A lone tyrosine, the only aromatic residue of the site, sits where an acidic helix ends beside a cysteine-rich loop. The target is a 2Fe-2S ferredoxin-type domain-containing protein from the Nitrospinae/Tectomicrobia group.

Target sequence: MATVRIENLGIEYEGETGWNLLECDLLREVDHPHDCGGNCACSTCKVAVILGGENLSPQGEDERDTLDAYGWDPDAFRLACQCVIQGGGEIVIRLPDPE

Starting minibinder, 86 residues: SFKRRLEKGESHKSLKLIFLSIMEDFYNKYKNSPKKMKIVRKFHKVISRAMRRMMAKGDSSPAAVREMRRQVIMALERMLKKLRNQ

Predicted structure:
Amino acid sequence: MATVRIENLGIEYEGETGWNLLECDLLREVDHPHDCGGNCACSTCKVAVILGGENLSPQGEDERDTLDAYGWDPDAFRLACQCVIQGGGEIVIRLPDPE
Amino acid sequence: SFKRRLEKGESHKSLKLIFLSIMEDFYNKYKNSPKKMKIVRKFHKVISRAMRRMMAKGDSSPAAVREMRRQVIMALERMLKKLRNQ
């Protein structure tokens, strides 16, 4: 279990190891954009990881390619559907602001 | 145009073939535009990997085919938007 905080929504919950952040958010009914349903074909599940990135699975080539294609810096952002919880520490993220 | 062409795809395999044909058209259109060609190549890679992920799930139902079509169209529309901004 990891403590997941969504900074810009003021939400906190315990996330299960082996689940990705998008799945965890949707289980908690967090309004998390996901146009491609987690197939790494869009950037709408994009998050900024503020703290605890070491508790998430490493960023893969597919994720980096998708972020890059959509114009996002892969060193500054992650795709929540690709972030699998693998550590029991604290994870702090920010979801995209609504526009 | 590509949306109408993709709507004719009734299976994962036919969608893949239509997609590749669409990408060939973009390669031909932008063969002398290195910046735009870079965008086209990036999206080709991204969409191809996403299609492989969806096909690997083994679900060939009409709903799964419709979902793949939706995602391919969505990604191509975003590619076009970026191409216009270059």

The binder's helix 3 runs along the target's helix, from E61 to Y70, and reaches the loop at N39, C40 and A41. Its helix 4 meets the target's D35, C36 and Y70. All structures and outcomes here are computed predictions, and none has been checked by measurement. Each round makes one mutation in the incumbent, the best design so far.

Round 1 makes V46Q in helix 3, where the valine rests against the target's D65 and T66. Carrying V46Q, the binder is predicted to be impaired in binding relative to the incumbent. The variant cannot be placed reliably on the target. Glutamine may be too long and polar for a space that a compact valine fills.

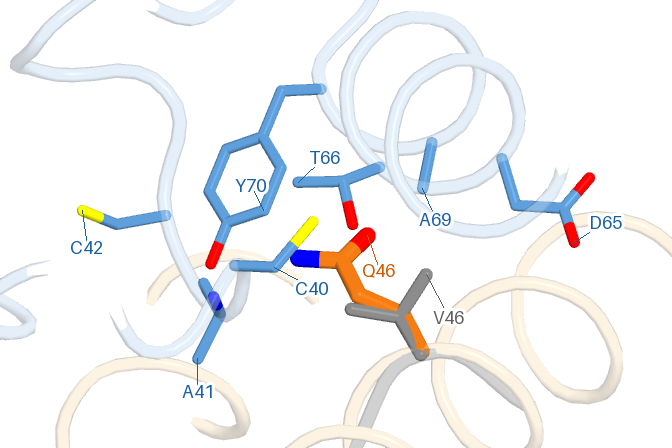
V46Q overlaid on the earlier pose, with the old side chain gray, the new one orange and target residues, including D65 and T66, blue. Only one of the repeated predictions is pictured each time, with dashes for its possible hydrogen bonds; the discussion ignores those that don't recur across predictions.

Round 2 tries R53F. This helix 3 arginine touches the target's C40, forms a salt bridge with D62 and hydrogen bonds to Q82. If R53F is engineered into the binder, the target is expected to find it a looser partner. No dependable complex emerges, plausibly because phenylalanine offers neither a charge nor hydrogen bond donors.

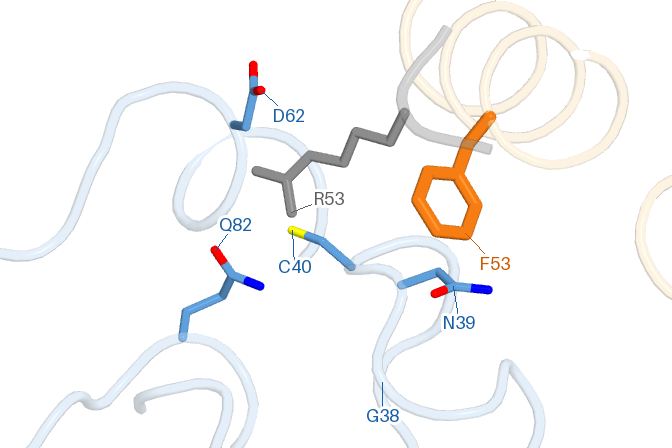
R53F beside the target's N39, C40, D62 and Q82.

Round 3 introduces R49V one turn away, where the arginine pairs with the target's E61, D62 and D65. In the predictions, the R49V variant looks like a worse binder than the incumbent. Its placement is uncertain. A short, neutral valine presumably leaves the cluster of carboxylates without a nearby countercharge.

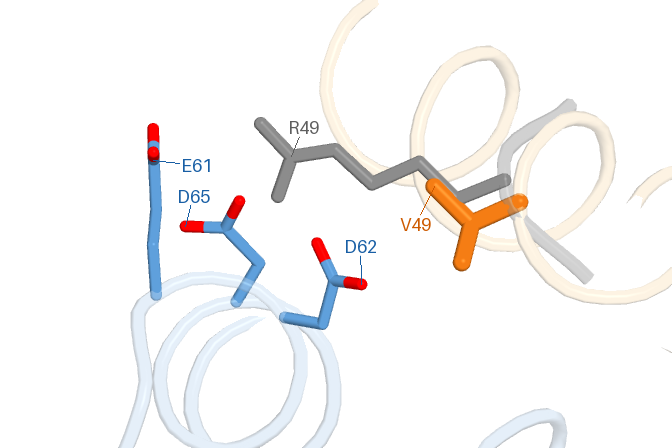
R49V with the target's E61, D62 and D65.

Round 4 makes A75V in helix 4, where the alanine only grazes the target's A41 and Y70. Carrying A75V, the design is predicted to be a far stronger binder, and it becomes the incumbent. V75 sits against the target's A41, and its two extra carbons probably fill a small nonpolar gap. The binder's R53 and R78 also gain contact with the target's N39 and D35 respectively, while its V46 leaves D65.

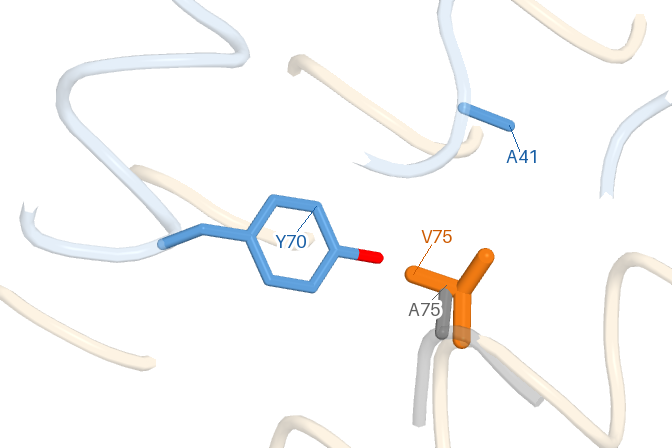
A75V next to the target's A41 and Y70.

Round 5 tests F43Y in helix 3, whose phenyl ring lies against the target's A69 and Y70. With F43Y, modelled binding is greatly impaired relative to the incumbent. The binder finds no convincing position. The only addition is a hydroxyl, which suggests that this spot lacks either the room or a polar partner for it.

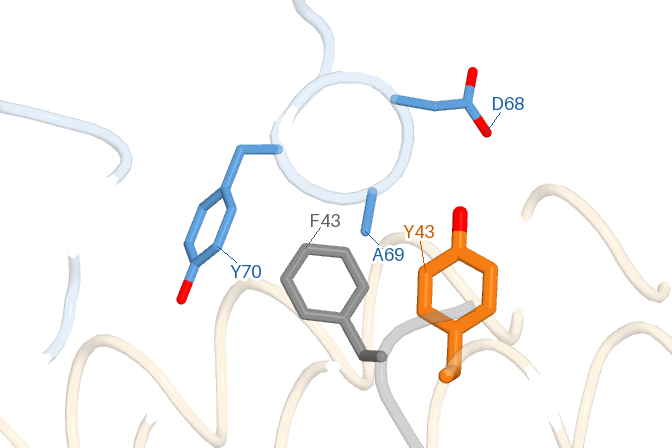
F43Y near the target's D68, A69 and Y70.

Round 6 makes F43I, replacing the same ring on the target's A69 and Y70. With F43I built in, the target is expected to find the binder a much looser partner. There is no reliable complex to inspect. Isoleucine is also hydrophobic, so the flat shape and reach of phenylalanine seem to matter as well.

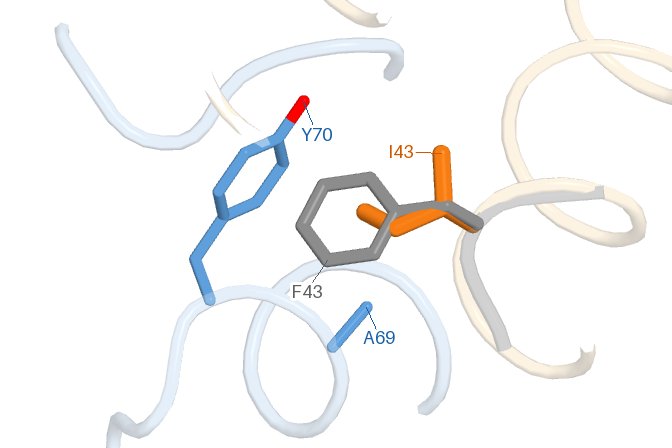
F43I with the target's A69 and Y70.

Round 7 tries R49N, at the arginine that bridges the target's E61, D62 and D65. As modelled, the R49N variant looks like a far worse binder than the incumbent. Its docking is unresolved. Asparagine can donate hydrogen bonds, but polarity apparently cannot stand in for length and positive charge.

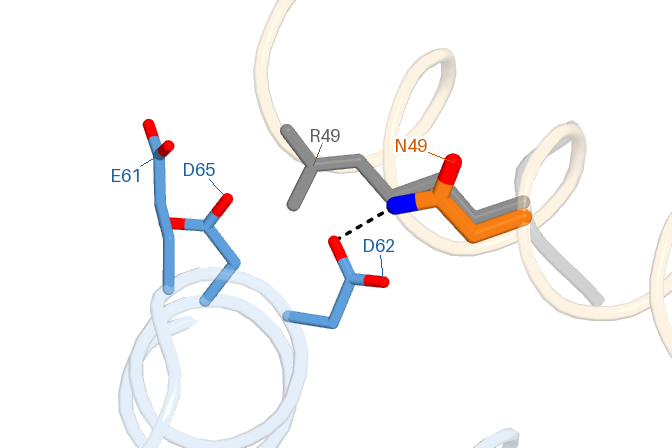
R49N beside the target's E61, D62 and D65.

Round 8 introduces V46F. In the incumbent, this valine nestles against the target's A41 and T66. Carrying V46F, the design is expected to be a much weaker binder. No trustworthy arrangement is found. Like glutamine, phenylalanine is larger than valine, so crowding between the target's loop and helix could explain both results.

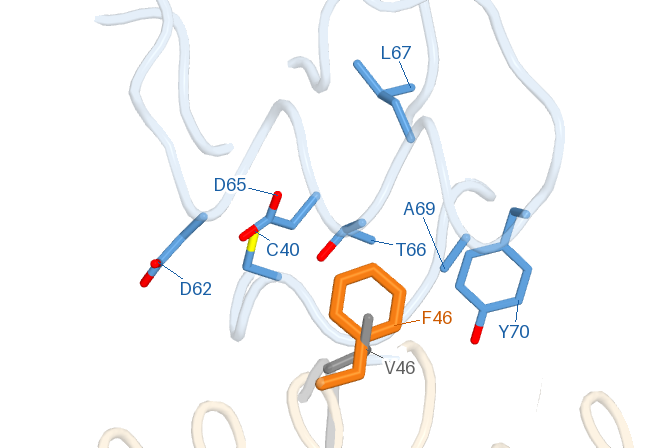
V46F overlaid on the earlier pose, among the target's C40, D65, T66, A69 and Y70.

Round 9 makes V75Y, at the valine that touches the target's A41. With V75Y, the binder is computed to be severely impaired in binding relative to the incumbent. Its contacts cannot be assigned with confidence. A gap that accommodates the step from alanine to valine is probably too small for a phenol ring.

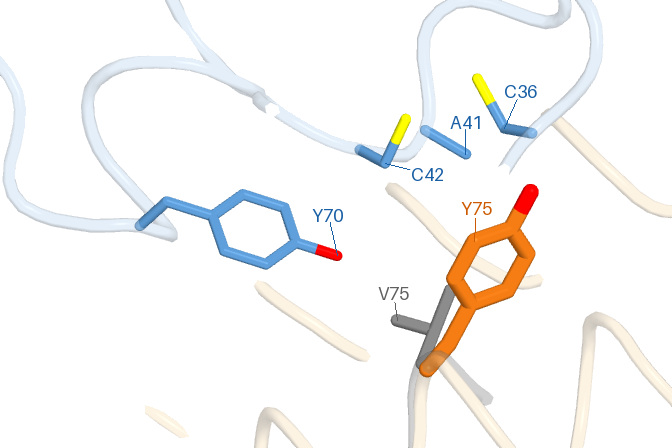
V75Y with the target's C36, A41, C42 and Y70.

Round 10 tests R78M in helix 4, where the arginine leans on the target's Y70 and forms a salt bridge with D35. If R78M is engineered in, the target is predicted to find the binder an essentially unchanged partner, and the incumbent stays. M78 keeps the Y70 contact, and the binder's K82 gains a hydrogen bond to that tyrosine's backbone. The lost salt bridge may be worth little, or the new bond may offset it.

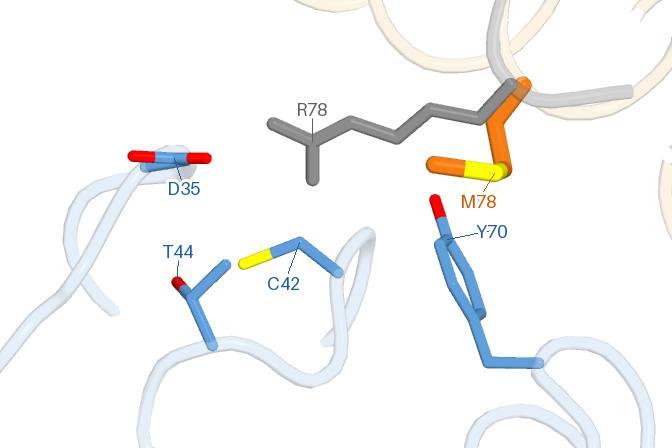
R78M near the target's D35, C42, T44 and Y70.

Round 11 tries F43D, at the ring that covers the target's A69 and Y70. In the predictions, the F43D variant looks like a worse binder than the incumbent. The binder docks differently, and D43 makes no lasting contact with the target. A small, charged carboxylate is likely a poor match for a methyl group and an aromatic ring.

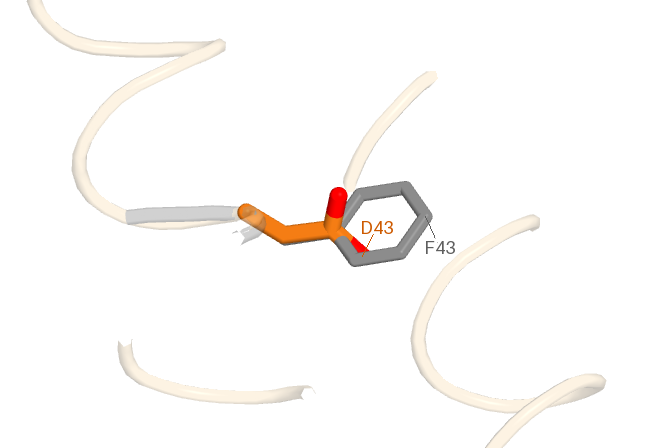
F43D with the old binder overlaid on the new pose and no target residue near enough to draw.

Round 12 makes R78H, replacing the arginine that spans the target's D35 and Y70. Carrying R78H, the design is predicted to be a far stronger binder, and it becomes the incumbent, with A75V retained. H78 rests on Y70 and gives up D35. In the binder's helix 3, the A50 backbone now hydrogen bonds to the target's N39, and R53 bonds to both the side chain and backbone of N39. In exchange, A50 stops packing against the target's A41, and R53 against N39 and C40. Methionine also drops D35 without a gain, so the benefit may come from a compact ring that lets the binder settle into these bonds.

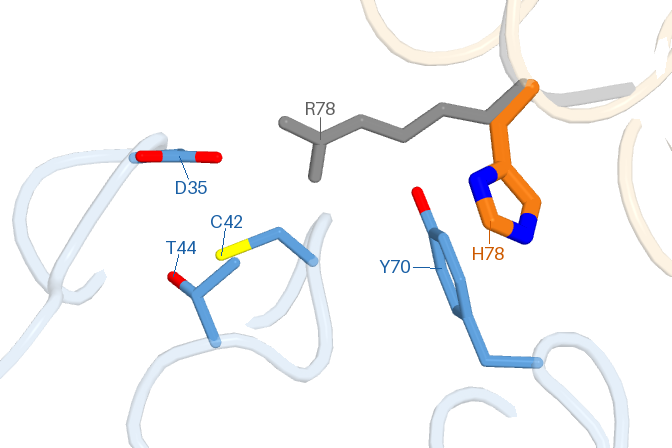
R78H with the target's D35, C42, T44 and Y70.

Round 13 introduces R49E, where the arginine now pairs with the target's D62 and D65. With R49E, predicted binding is greatly impaired relative to the incumbent. The complex has no well-defined geometry. Reversing the charge would put a carboxylate among other carboxylates, likely turning attraction into repulsion.

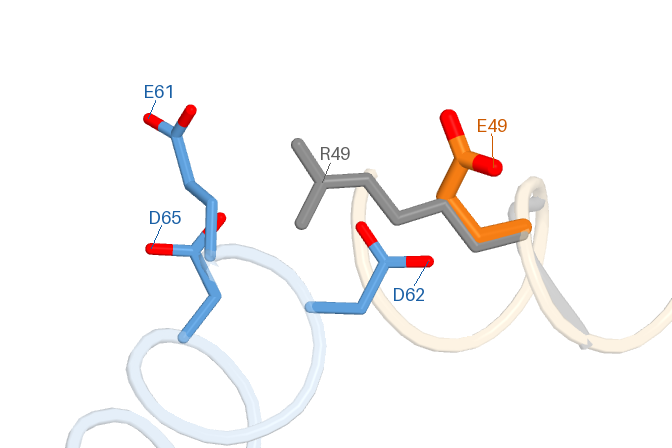
R49E overlaid on the earlier pose, beside the target's E61, D62 and D65.

Round 14 tests Q71H in helix 4. The glutamine touches the target's C36 and hydrogen bonds to its backbone and to N39. With Q71H built in, the target is expected to find the binder a far looser partner. The variant cannot be docked with any certainty. A rigid imidazole may be unable to reach both groups that the flexible glutamine serves.

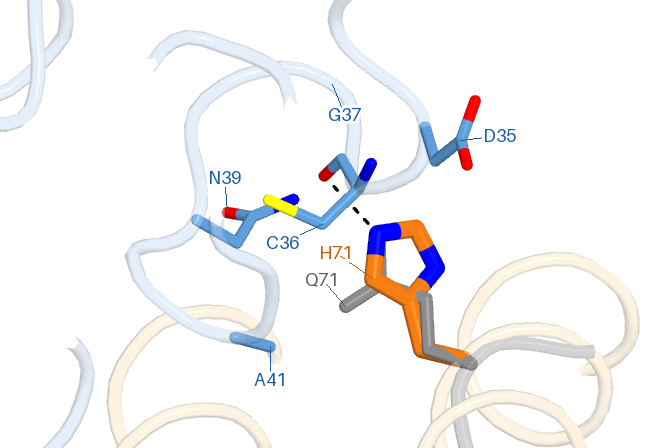
Q71H by the target's D35, C36, G37, N39 and A41.

Round 15 makes H78Y, at the histidine lying against the target's Y70. As modelled, the H78Y variant looks like a worse binder than the incumbent. Y78 still touches Y70, but the binder's A50 and R53 lose their hydrogen bonds to the target's N39, which R53 now merely contacts. The larger ring perhaps shifts the binder enough to break them.

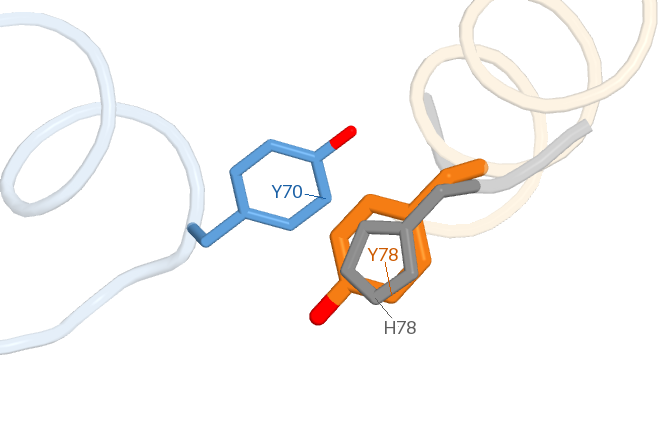
H78Y next to the target's Y70.

Round 16 tries K45R in helix 3, where the lysine lies along the target's D65 and forms a salt bridge with it. Carrying K45R, the design is predicted to be a much weaker binder than the incumbent. R45 keeps the bridge, but packing is lost between the binder's K42 and the target's D68, and between its V46 and the target's T66. The binder's R53 trades its bond to the target's N39 backbone for one to Q82. The bulkier guanidinium may nudge the helix, though these changes do not fully explain so large a drop.

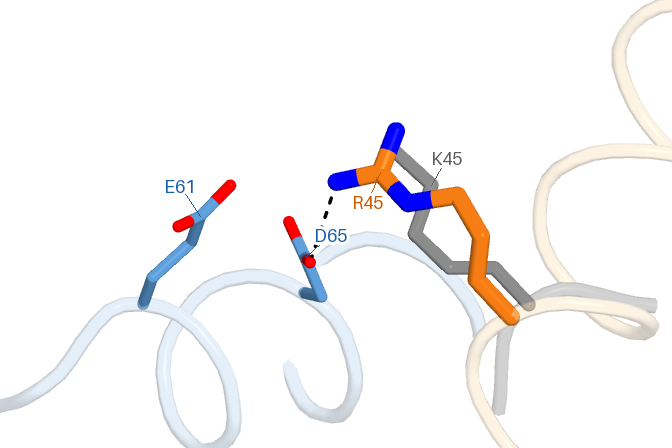
K45R with the target's E61 and D65.

Round 17 introduces R53I. In the incumbent, this arginine hydrogen bonds to the target's N39 and the C40 backbone, and pairs with D62. With R53I, computed binding is severely impaired. No credible placement results. Like phenylalanine, isoleucine has no polar group, so the link between the target's loop and helix is presumably lost.

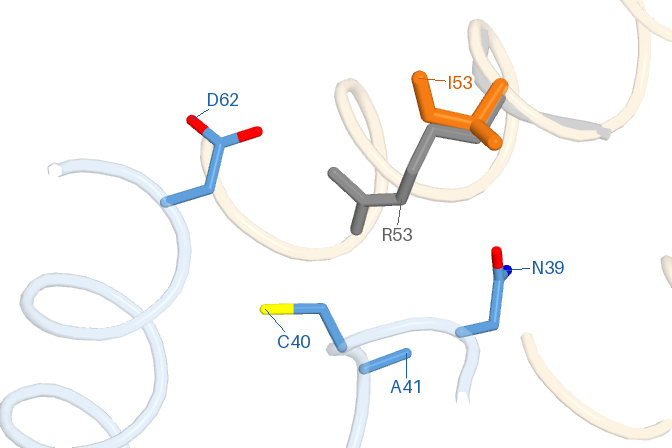
R53I overlaid on the earlier pose, near the target's N39, C40, A41 and D62.

Round 18 makes S14Q in helix 2, where the serine has no persistent contact with the target. If S14Q is engineered in, the target is expected to find the binder much the same partner, and the incumbent stays. Q14 makes no regular contact either, as seems reasonable for a polar exchange outside the interface.

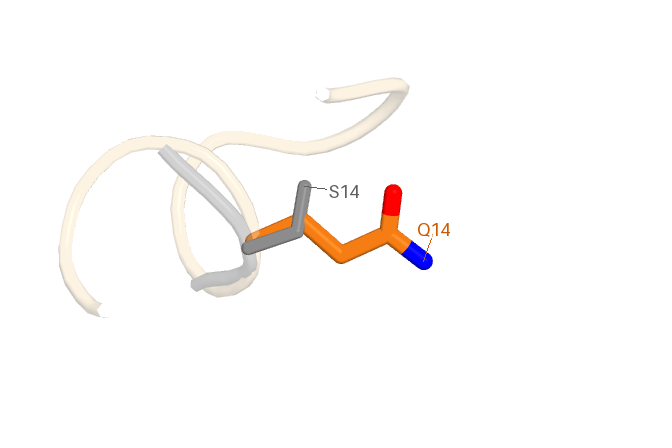
S14Q, with no target residue close enough to draw.

The best design overall is that of round 12, which carries A75V and R78H. It is predicted to bind far better than the starting design, and its interface is modelled with confidence.

Final sequence: SFKRRLEKGESHKSLKLIFLSIMEDFYNKYKNSPKKMKIVRKFHKVISRAMRRMMAKGDSSPAAVREMRRQVIMVLEHMLKKLRNQ

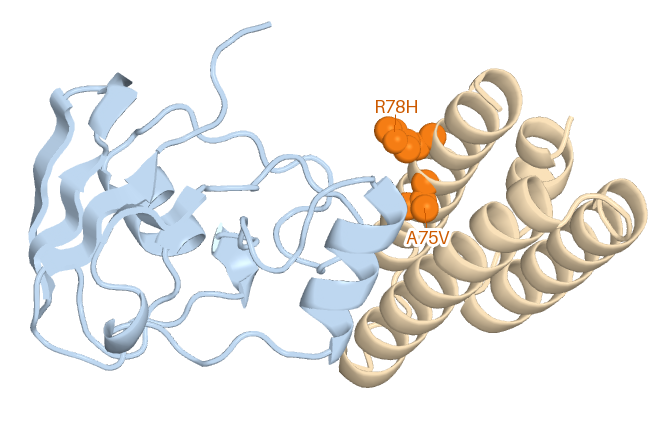
The whole final complex, with the target pale blue, the binder pale orange and the side chains changed by A75V and R78H as orange spheres.

Against this target, the predictions favor positive side chains facing the acidic helix: the binder's K42 on D68, K45 on D65, R49 on D62 and D65, and R53 on D62. Neutral or acidic replacements at 49 and hydrophobic ones at 53 are disfavored, and even arginine does not substitute for lysine at 45.

Along the target's loop, the favored design relies on hydrogen bonds. The binder's R53, Q71 and A50 backbone converge on N39, and histidine at 71 is best avoided. The binder's R70 and M74 also meet the loop around D35 and C36, but like K42 and A50 they are untested by mutation.

At the packing positions, the predictions favor closely matched size and shape. That means phenylalanine at 43 against the target's A69 and Y70, valines at 46 and 75 around its A41, and histidine at 78 against Y70, where a salt bridge to D35 appears dispensable. They disfavor tyrosine, isoleucine or aspartate at 43, glutamine or phenylalanine at 46, and tyrosine at 75 or in place of H78.